The target was sulfur reduction protein DsrE.

Target sequence: MAKKLFILCTHGPEDGERAIIPFVMATAAQASDVEVVMGFQAEGVKLADKGNLAKVSAPNFPAFADLVAAYIEGGGKMLVCGPCVKTYGIDPAKDFHEGAVVVGAATFVEEAVNANSSLVY

Starting nanobody sequence: QVQLVESGGGLVQAGGSLRLSCAASGITSKNFLAAWYRQDPGKQRALVARIGRNGHTHYDDSVKGRFTISRDNAKNTVHLQMNSLKPEDTAVYYCNALDLLRAERYWGQGTQVTVSS

Backbone model:
């Protein structure tokens, strides 16, 4: 049975390392044949916004845009907190990466409970 | 040791075509993101095209419809087919690979593309 990893992201451009490292972990997991679901809450929802790709960086890490592209191509899911996107003025129809969707708390809980492990950043 | 070696550059007339090739050695899995970058004198390298491990592509707007990136995982090669070349395409082109397991990025030595009017 394939293993599943849930990764919750709570930081965006204000903390480049915490924004990027979960994507490093997600893409490495996919490269190891681990299914990944990423959840985004608080400032982390900014990572689901295409307009923020260039704003996220950290020294000595790969370009954020490349990691996001690799994650999406790997079939990764992006589940985004609804109230949080309103807080930051993000428009899901215009701003989201392909395949990113707004979900409610029950979906985050279900994904975390059904994963083999969870990581929170 | 990971090595990327570019080939296929050269001088071509405007409207012509070139095919750049990048041979990767020392990368033992197909879990890498491959790309071609270009560098103009005095500027930083800029993304031209990117291809993921499963073939999903992205192109800079200036080359869409004219350039095609592809990869052959059996041979560990990456190609950039450059059609309808323009003088503004003149640059040094670099092959790039991002190893997704290690989060490590590798560069080739570069190959010159010169497009004459």
């Amino acid at each position: 049975m394939a293993k599943k990893l849930f990764i919750l992201c709570t930081h965006g451009p204000e903390d480049g390392e915490r924004a990027i490292i979960p994507f490093v972990m997600a893409t490495a997991a996919q490269a190891s044949d681990v299914e990944v679901v990423m959840g985004f809450q608080a400032e982390g929802v900014k990572l689901a916004d295409k307009g923020n790709l260039a704003k996220v960086s950290a020294p000595n890490f790969p370009a954020f845009a490349d990691l996001v592209a690799a994650y999406i191509e790997g079939g990764g899911k992006m589940l985004v907190c609804g109230p949080c996107v309103k807080t930051y003025g993000i428009d899901p129809a215009k701003d989201f990466h392909e395949g990113a969707v707004v979900v409610g708390a029950a979906t985050f809980v279900e994904e975390a409970v059904n994963a083999n492990s969870s990581l929170v950043y | 040791q990971v090595q990327l070696v570019e080939s296929g550059g050269g001088l071509v007339q405007a409207g012509g075509s070139l095919r750049l090739s990048c041979a990767a050695s020392g990368i033992t899995s197909k879990n890498f993101l491959a790309a071609w970058y270009r560098q103009d004198p005095g500027k930083q390298r800029a993304l031209v095209a990117r291809i993921g491990r499963n073939g999903h592509t992205h192109y800079d707007d200036s080359v869409k419809g004219r350039f095609t990136i592809s990869r052959d995982n059996a041979k560990n090669t990456v190609h950039l087919q450059m059609n309808s070349l323009k003088p503004e395409d003149t640059a040094v082109y670099y092959c790039n690979a991002l190893d997704l397991l290690r989060a490590e990025r590798y560069w080739g030595q570069g190959t010159q593309v010169t497009v004459s009017s």

All structures and binding outcomes were predicted from models of the target–binder complex, not measured.

## R105Y

R105Y, in the binder's CDR3, was predicted to stabilize the complex greatly. Arginine had formed a salt bridge with target D66. Tyrosine hydrogen-bonded to D66 instead, while lying against target P62 and hydrogen-bonding to the A63 backbone. This mix of ring packing and polar contact probably outweighed losing the salt bridge and a hydrogen bond from binder N31. The mutant became the baseline.

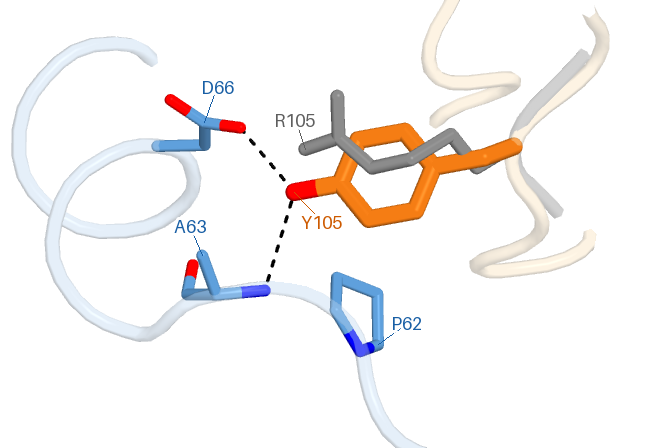
R105Y near target P62, A63 and D66, with the old side chain gray, the new one orange and target residues blue. Each close-up shows one of several predicted models, with close polar atoms joined by dashes; the text follows the consensus of the predictions, so the two can differ.

## R53L and Y105F

Pairing R53L in CDR2 with Y105F was expected to give a much weaker binder. Neither new residue could be placed reliably, so contacts offered no explanation. Phenylalanine lacks tyrosine's hydrogen-bonding hydroxyl, but that loss could not be separated from R53L.

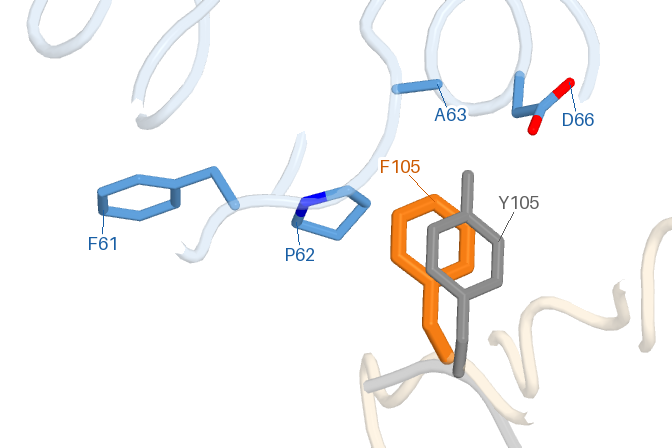
Y105F beside target F61, P62, A63 and D66.

## N31H and H56A

The mutant combining N31H in CDR1 and H56A in CDR2 was predicted to bind better. Histidine settled against target A31, which asparagine had only grazed. Alanine kept the packing against target E73 and added a backbone hydrogen bond, perhaps because a smaller side chain let the loop approach. Either substitution could have been responsible, and both joined the baseline.

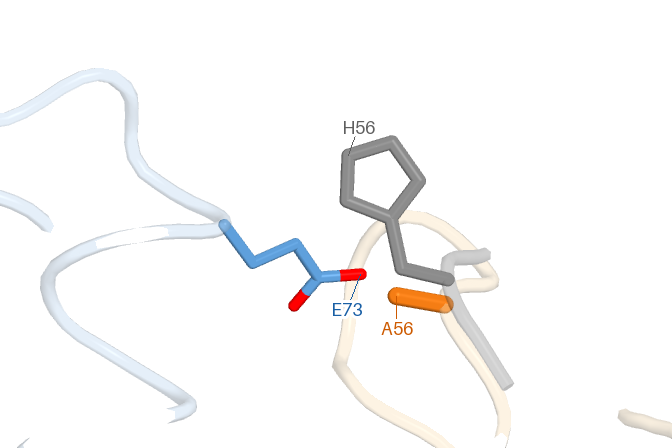
H56A next to target E73.

## H31Y

H31Y was predicted to destabilize the complex. Tyrosine still rested on target A31, but binder K30 lost its salt bridge to target D33, and binder L101 lost its packing against target A28. The larger ring may have displaced these neighbors.

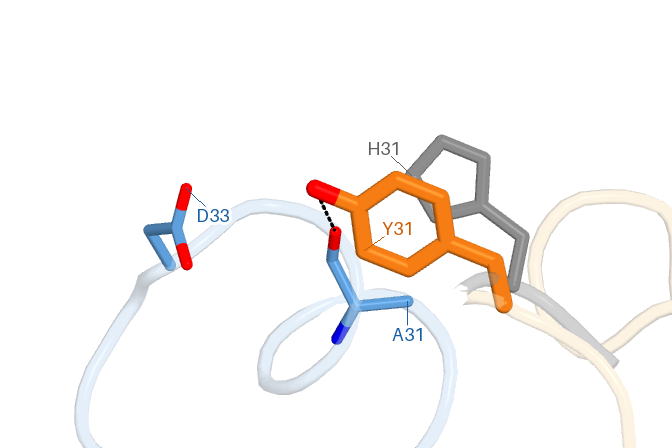
H31Y with target A31 and D33.

## Y105K

With Y105K, the nanobody was predicted to bind worse. Lysine retained contact with target P62 but lost the hydrogen bonds to A63 and D66, forming no salt bridge in return. Binder K30, L101 and A103 also lost contacts. A flexible cation appeared to be a poor substitute for the phenol ring.

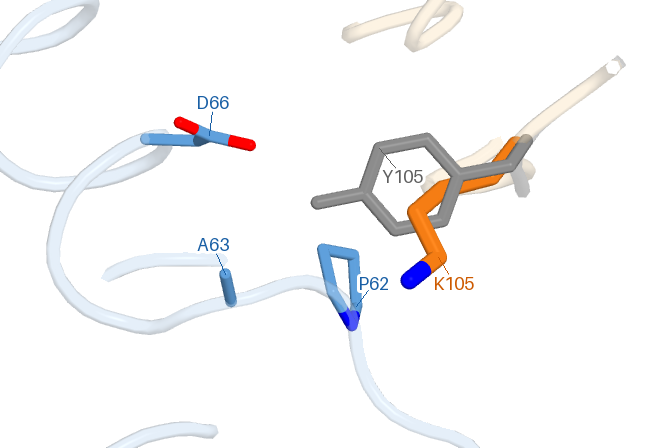
Y105K near target P62, A63 and D66.

## R50E

The CDR2 substitution R50E was predicted to destabilize the complex severely. It replaced a salt bridge to target D66 with a negative charge close to that same aspartate, making repulsion the likely cause. Binder K30 also lost its salt bridge.

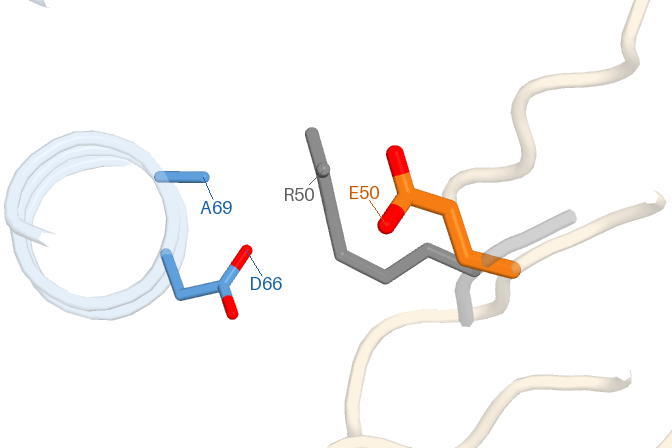
R50E beside target D66 and A69.

## L100R

A much weaker binder was expected from L100R in CDR3. Arginine kept leucine's packing against target A70, hydrogen-bonded to its backbone and formed a salt bridge with target E73. However, binder G55 and A56 lost their backbone hydrogen bonds to E73, suggesting that arginine competed with CDR2 for that glutamate.

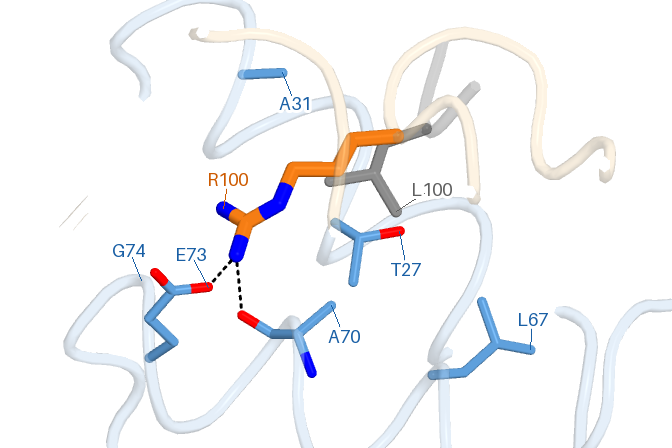
L100R among target T27, A31, L67, A70, E73 and G74.

## R53M and L100Y

Together, R53M and L100Y gave a mutant predicted to bind worse. Methionine preserved the backbone hydrogen bond to target E73, and tyrosine reached target T27 as well as A70. Binder K30, L101 and A103 lost contacts, possibly because the bulkier ring shifted the loops, although neither substitution was tested alone.

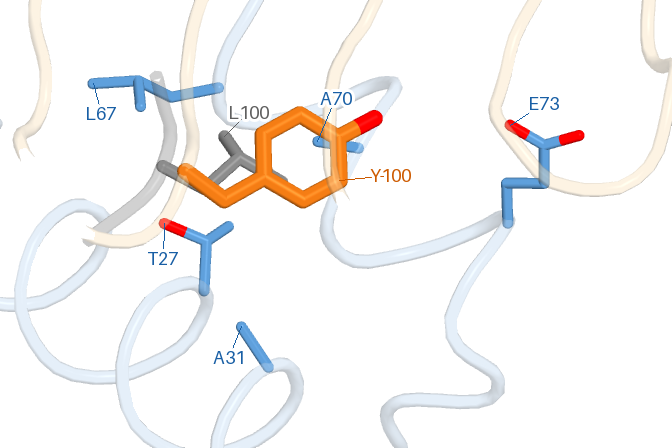
L100Y with target T27, A31, L67, A70 and E73.

## Y105I

Y105I was expected to make a weaker binder. Isoleucine still met target P62, but its nonpolar side chain could not replace tyrosine's hydrogen bonds to A63 and D66. New hydrogen bonds from binder Y37 and R53 apparently did not offset this and the contacts lost by binder K30, L101 and A103.

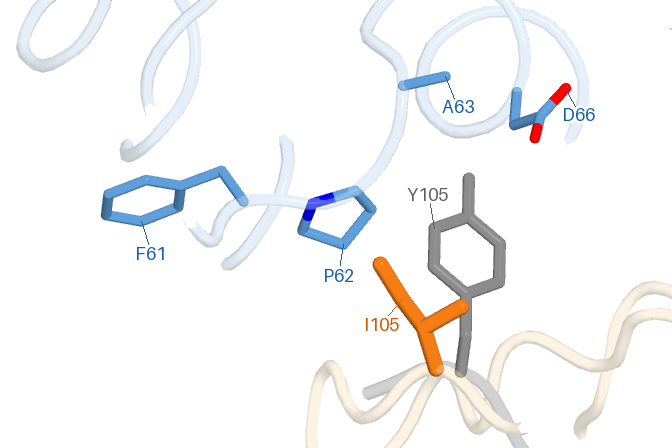
Y105I near target F61, P62, A63 and D66.

## L101V and Y105I

The CDR3 mutant carrying L101V and Y105I was predicted to bind far worse. Position 105 again lost its hydrogen bonds, while the shorter valine only brushed target A28 and A31, where leucine had packed. Binder H31 also lost its packing against target A31. Since Y105I alone had cost less, shortening residue 101 probably added to the damage.

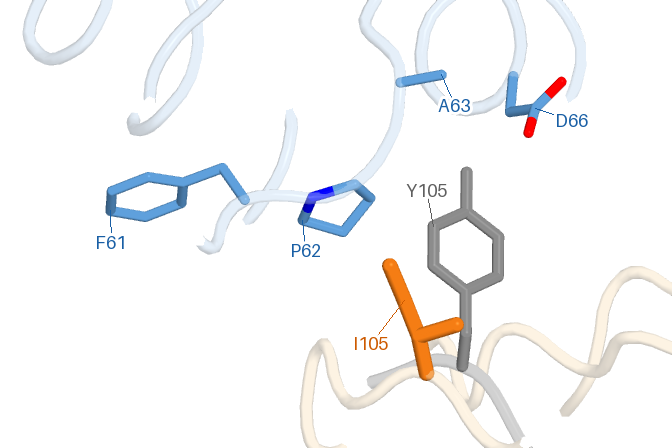
Y105I in the double mutant, beside target F61, P62, A63 and D66.

## Y105S

Y105S was predicted to destabilize the complex. Serine scarcely reached target P62 and made neither of tyrosine's hydrogen bonds, although binder Y37 and R50 gained contacts with target D66. A hydroxyl seemed insufficient without a ring to position it.

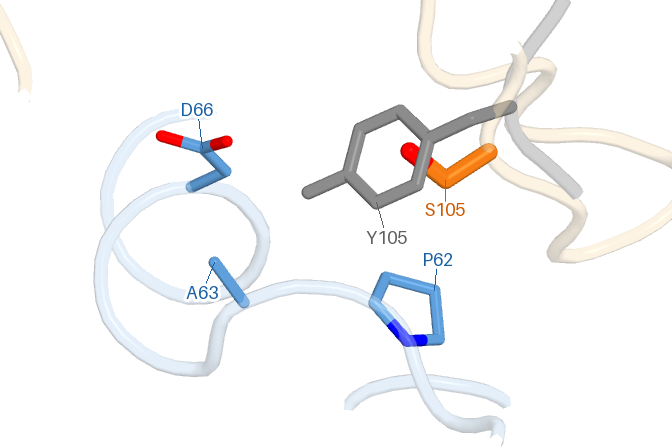
Y105S with target P62, A63 and D66.

## H31I and R50N

Combining H31I with R50N was expected to yield a weaker binder. Neither new residue held a steady contact, removing packing on target A31 and the salt bridge to target D66. Binder G55 and A56 also let go of target E73. The penalty was smaller than for R50E, consistent with a neutral residue avoiding repulsion, though H31I clouded that comparison.

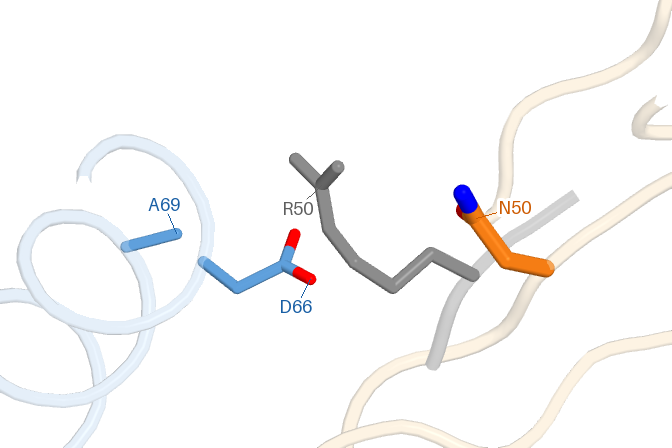
R50N near target D66 and A69.

## F32Y

F32Y, in CDR1, was predicted to stabilize the complex. Neither phenylalanine nor tyrosine touched the target consistently, so the contacts did not explain the gain. An effect on loop shape was one possibility. The substitution was added to the baseline.

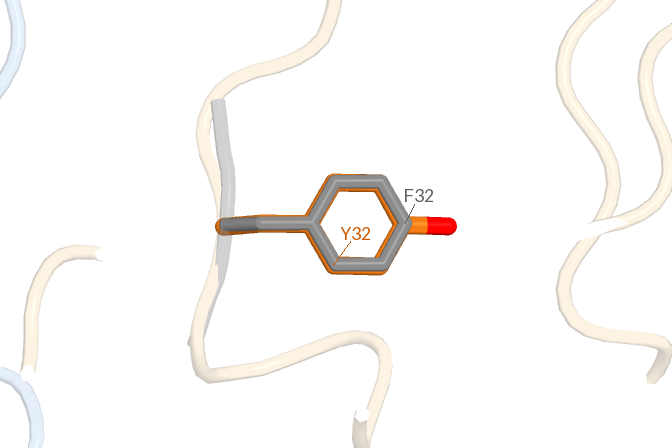
F32Y, with no target residue close enough to be drawn.

## K30R and L100P

K30R in CDR1 together with L100P was predicted to destabilize the complex greatly. Despite keeping the positive charge, arginine lost the salt bridge to target D33. Proline contacted target T27 and A31 instead of A70, and its constrained backbone may have reshaped CDR3. Either change could have been costly.

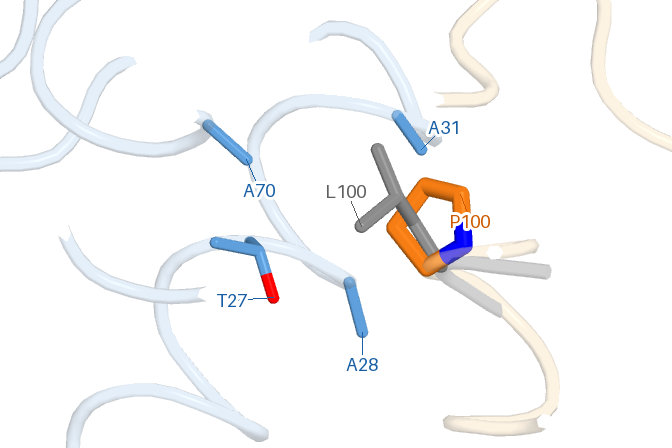
L100P among target T27, A28, A31 and A70.

## N54R and L100W

The mutant with N54R in CDR2 and L100W was predicted to bind much worse. Both kept the old contacts. Arginine added a hydrogen bond to the backbone of target E73 and packing on G74, while tryptophan spread onto target T27, A31 and G74. These gains left the outcome unexplained, although two larger side chains might have crowded the site.

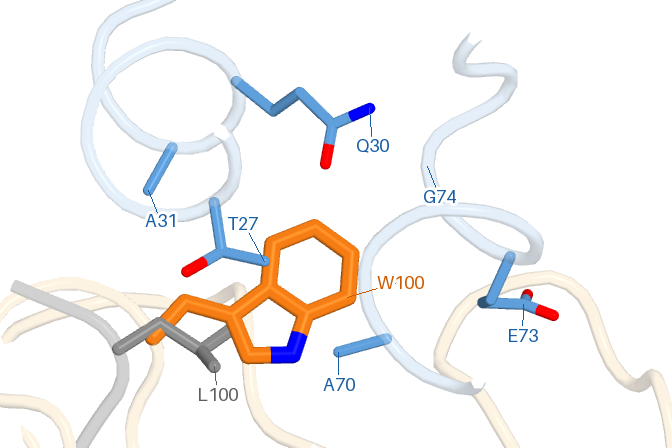
L100W with target T27, Q30, A31, A70, E73 and G74.

## R53Q and N54G

A weaker binder was expected from R53Q plus N54G. Both backbone hydrogen bonds to target E73 survived, but glycine gave up asparagine's packing there, and binder L101 lost contact with target A28. Reduced packing or a looser CDR2 could have contributed, with neither substitution isolated.

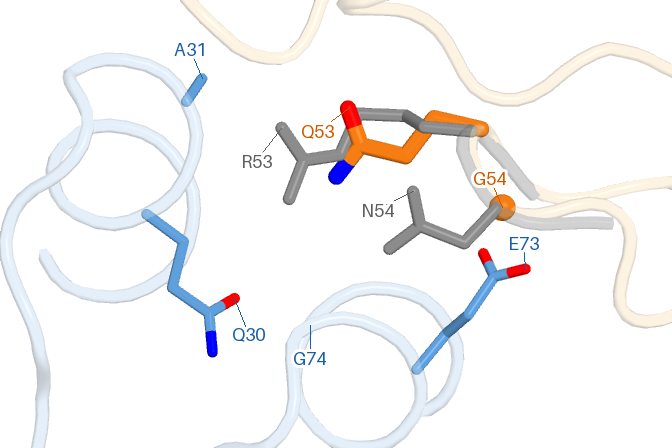
R53Q and N54G near target Q30, A31, E73 and G74.

## L101F

The L101F mutant was predicted to bind worse. Phenylalanine kept leucine's contacts with target A28 and A31 and extended to S32, but neighboring binder L100 no longer sat against target A70. The ring may have fitted at its neighbor's expense.

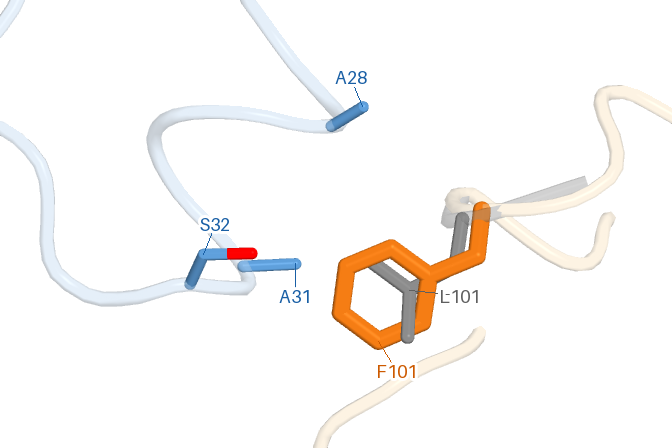
L101F beside target A28, A31 and S32.

## Final design

The best design carried N31H, F32Y, H56A and R105Y, and was predicted to bind far better than the starting nanobody.

Final sequence: QVQLVESGGGLVQAGGSLRLSCAASGITSKHYLAAWYRQDPGKQRALVARIGRNGATHYDDSVKGRFTISRDNAKNTVHLQMNSLKPEDTAVYYCNALDLLRAEYYWGQGTQVTVSS

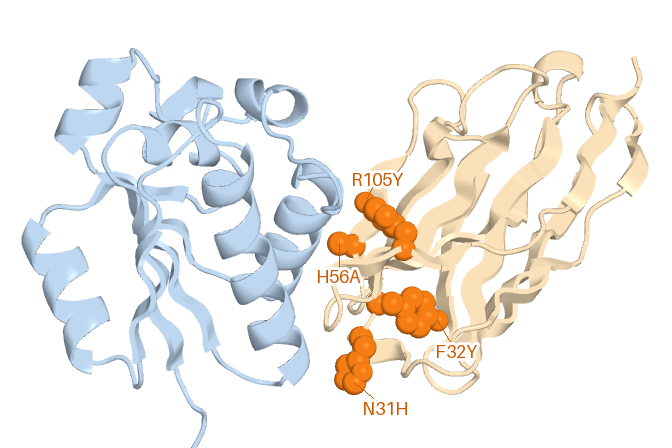
The final complex, with the target pale blue, the binder pale orange and side chains that differ from the start shown as orange spheres.

## What the predictions favored

Around target D66, the predictions favored arginine at binder position 50 for a salt bridge, and tyrosine at 105 to combine packing on target P62 with hydrogen bonds to A63 and D66. Binder L33, L98 and A103 supplied nearby packing.

Against the target's helical alanines A28, A31 and A70, medium-sized hydrophobic leucines were preferred at binder positions 100 and 101. The backbone of binder residues 53–56 held target E73, with alanine at 56 favored jointly with histidine at 31. In CDR1, lysine at 30 paired with target D33, and tyrosine at 32 helped without steady contact.

The predictions argued against a negative charge at binder position 50, replacing Y105, and resizing either leucine. Extra contacts were no guarantee of improvement, particularly when they disturbed neighboring packing or CDR2's hold on target E73.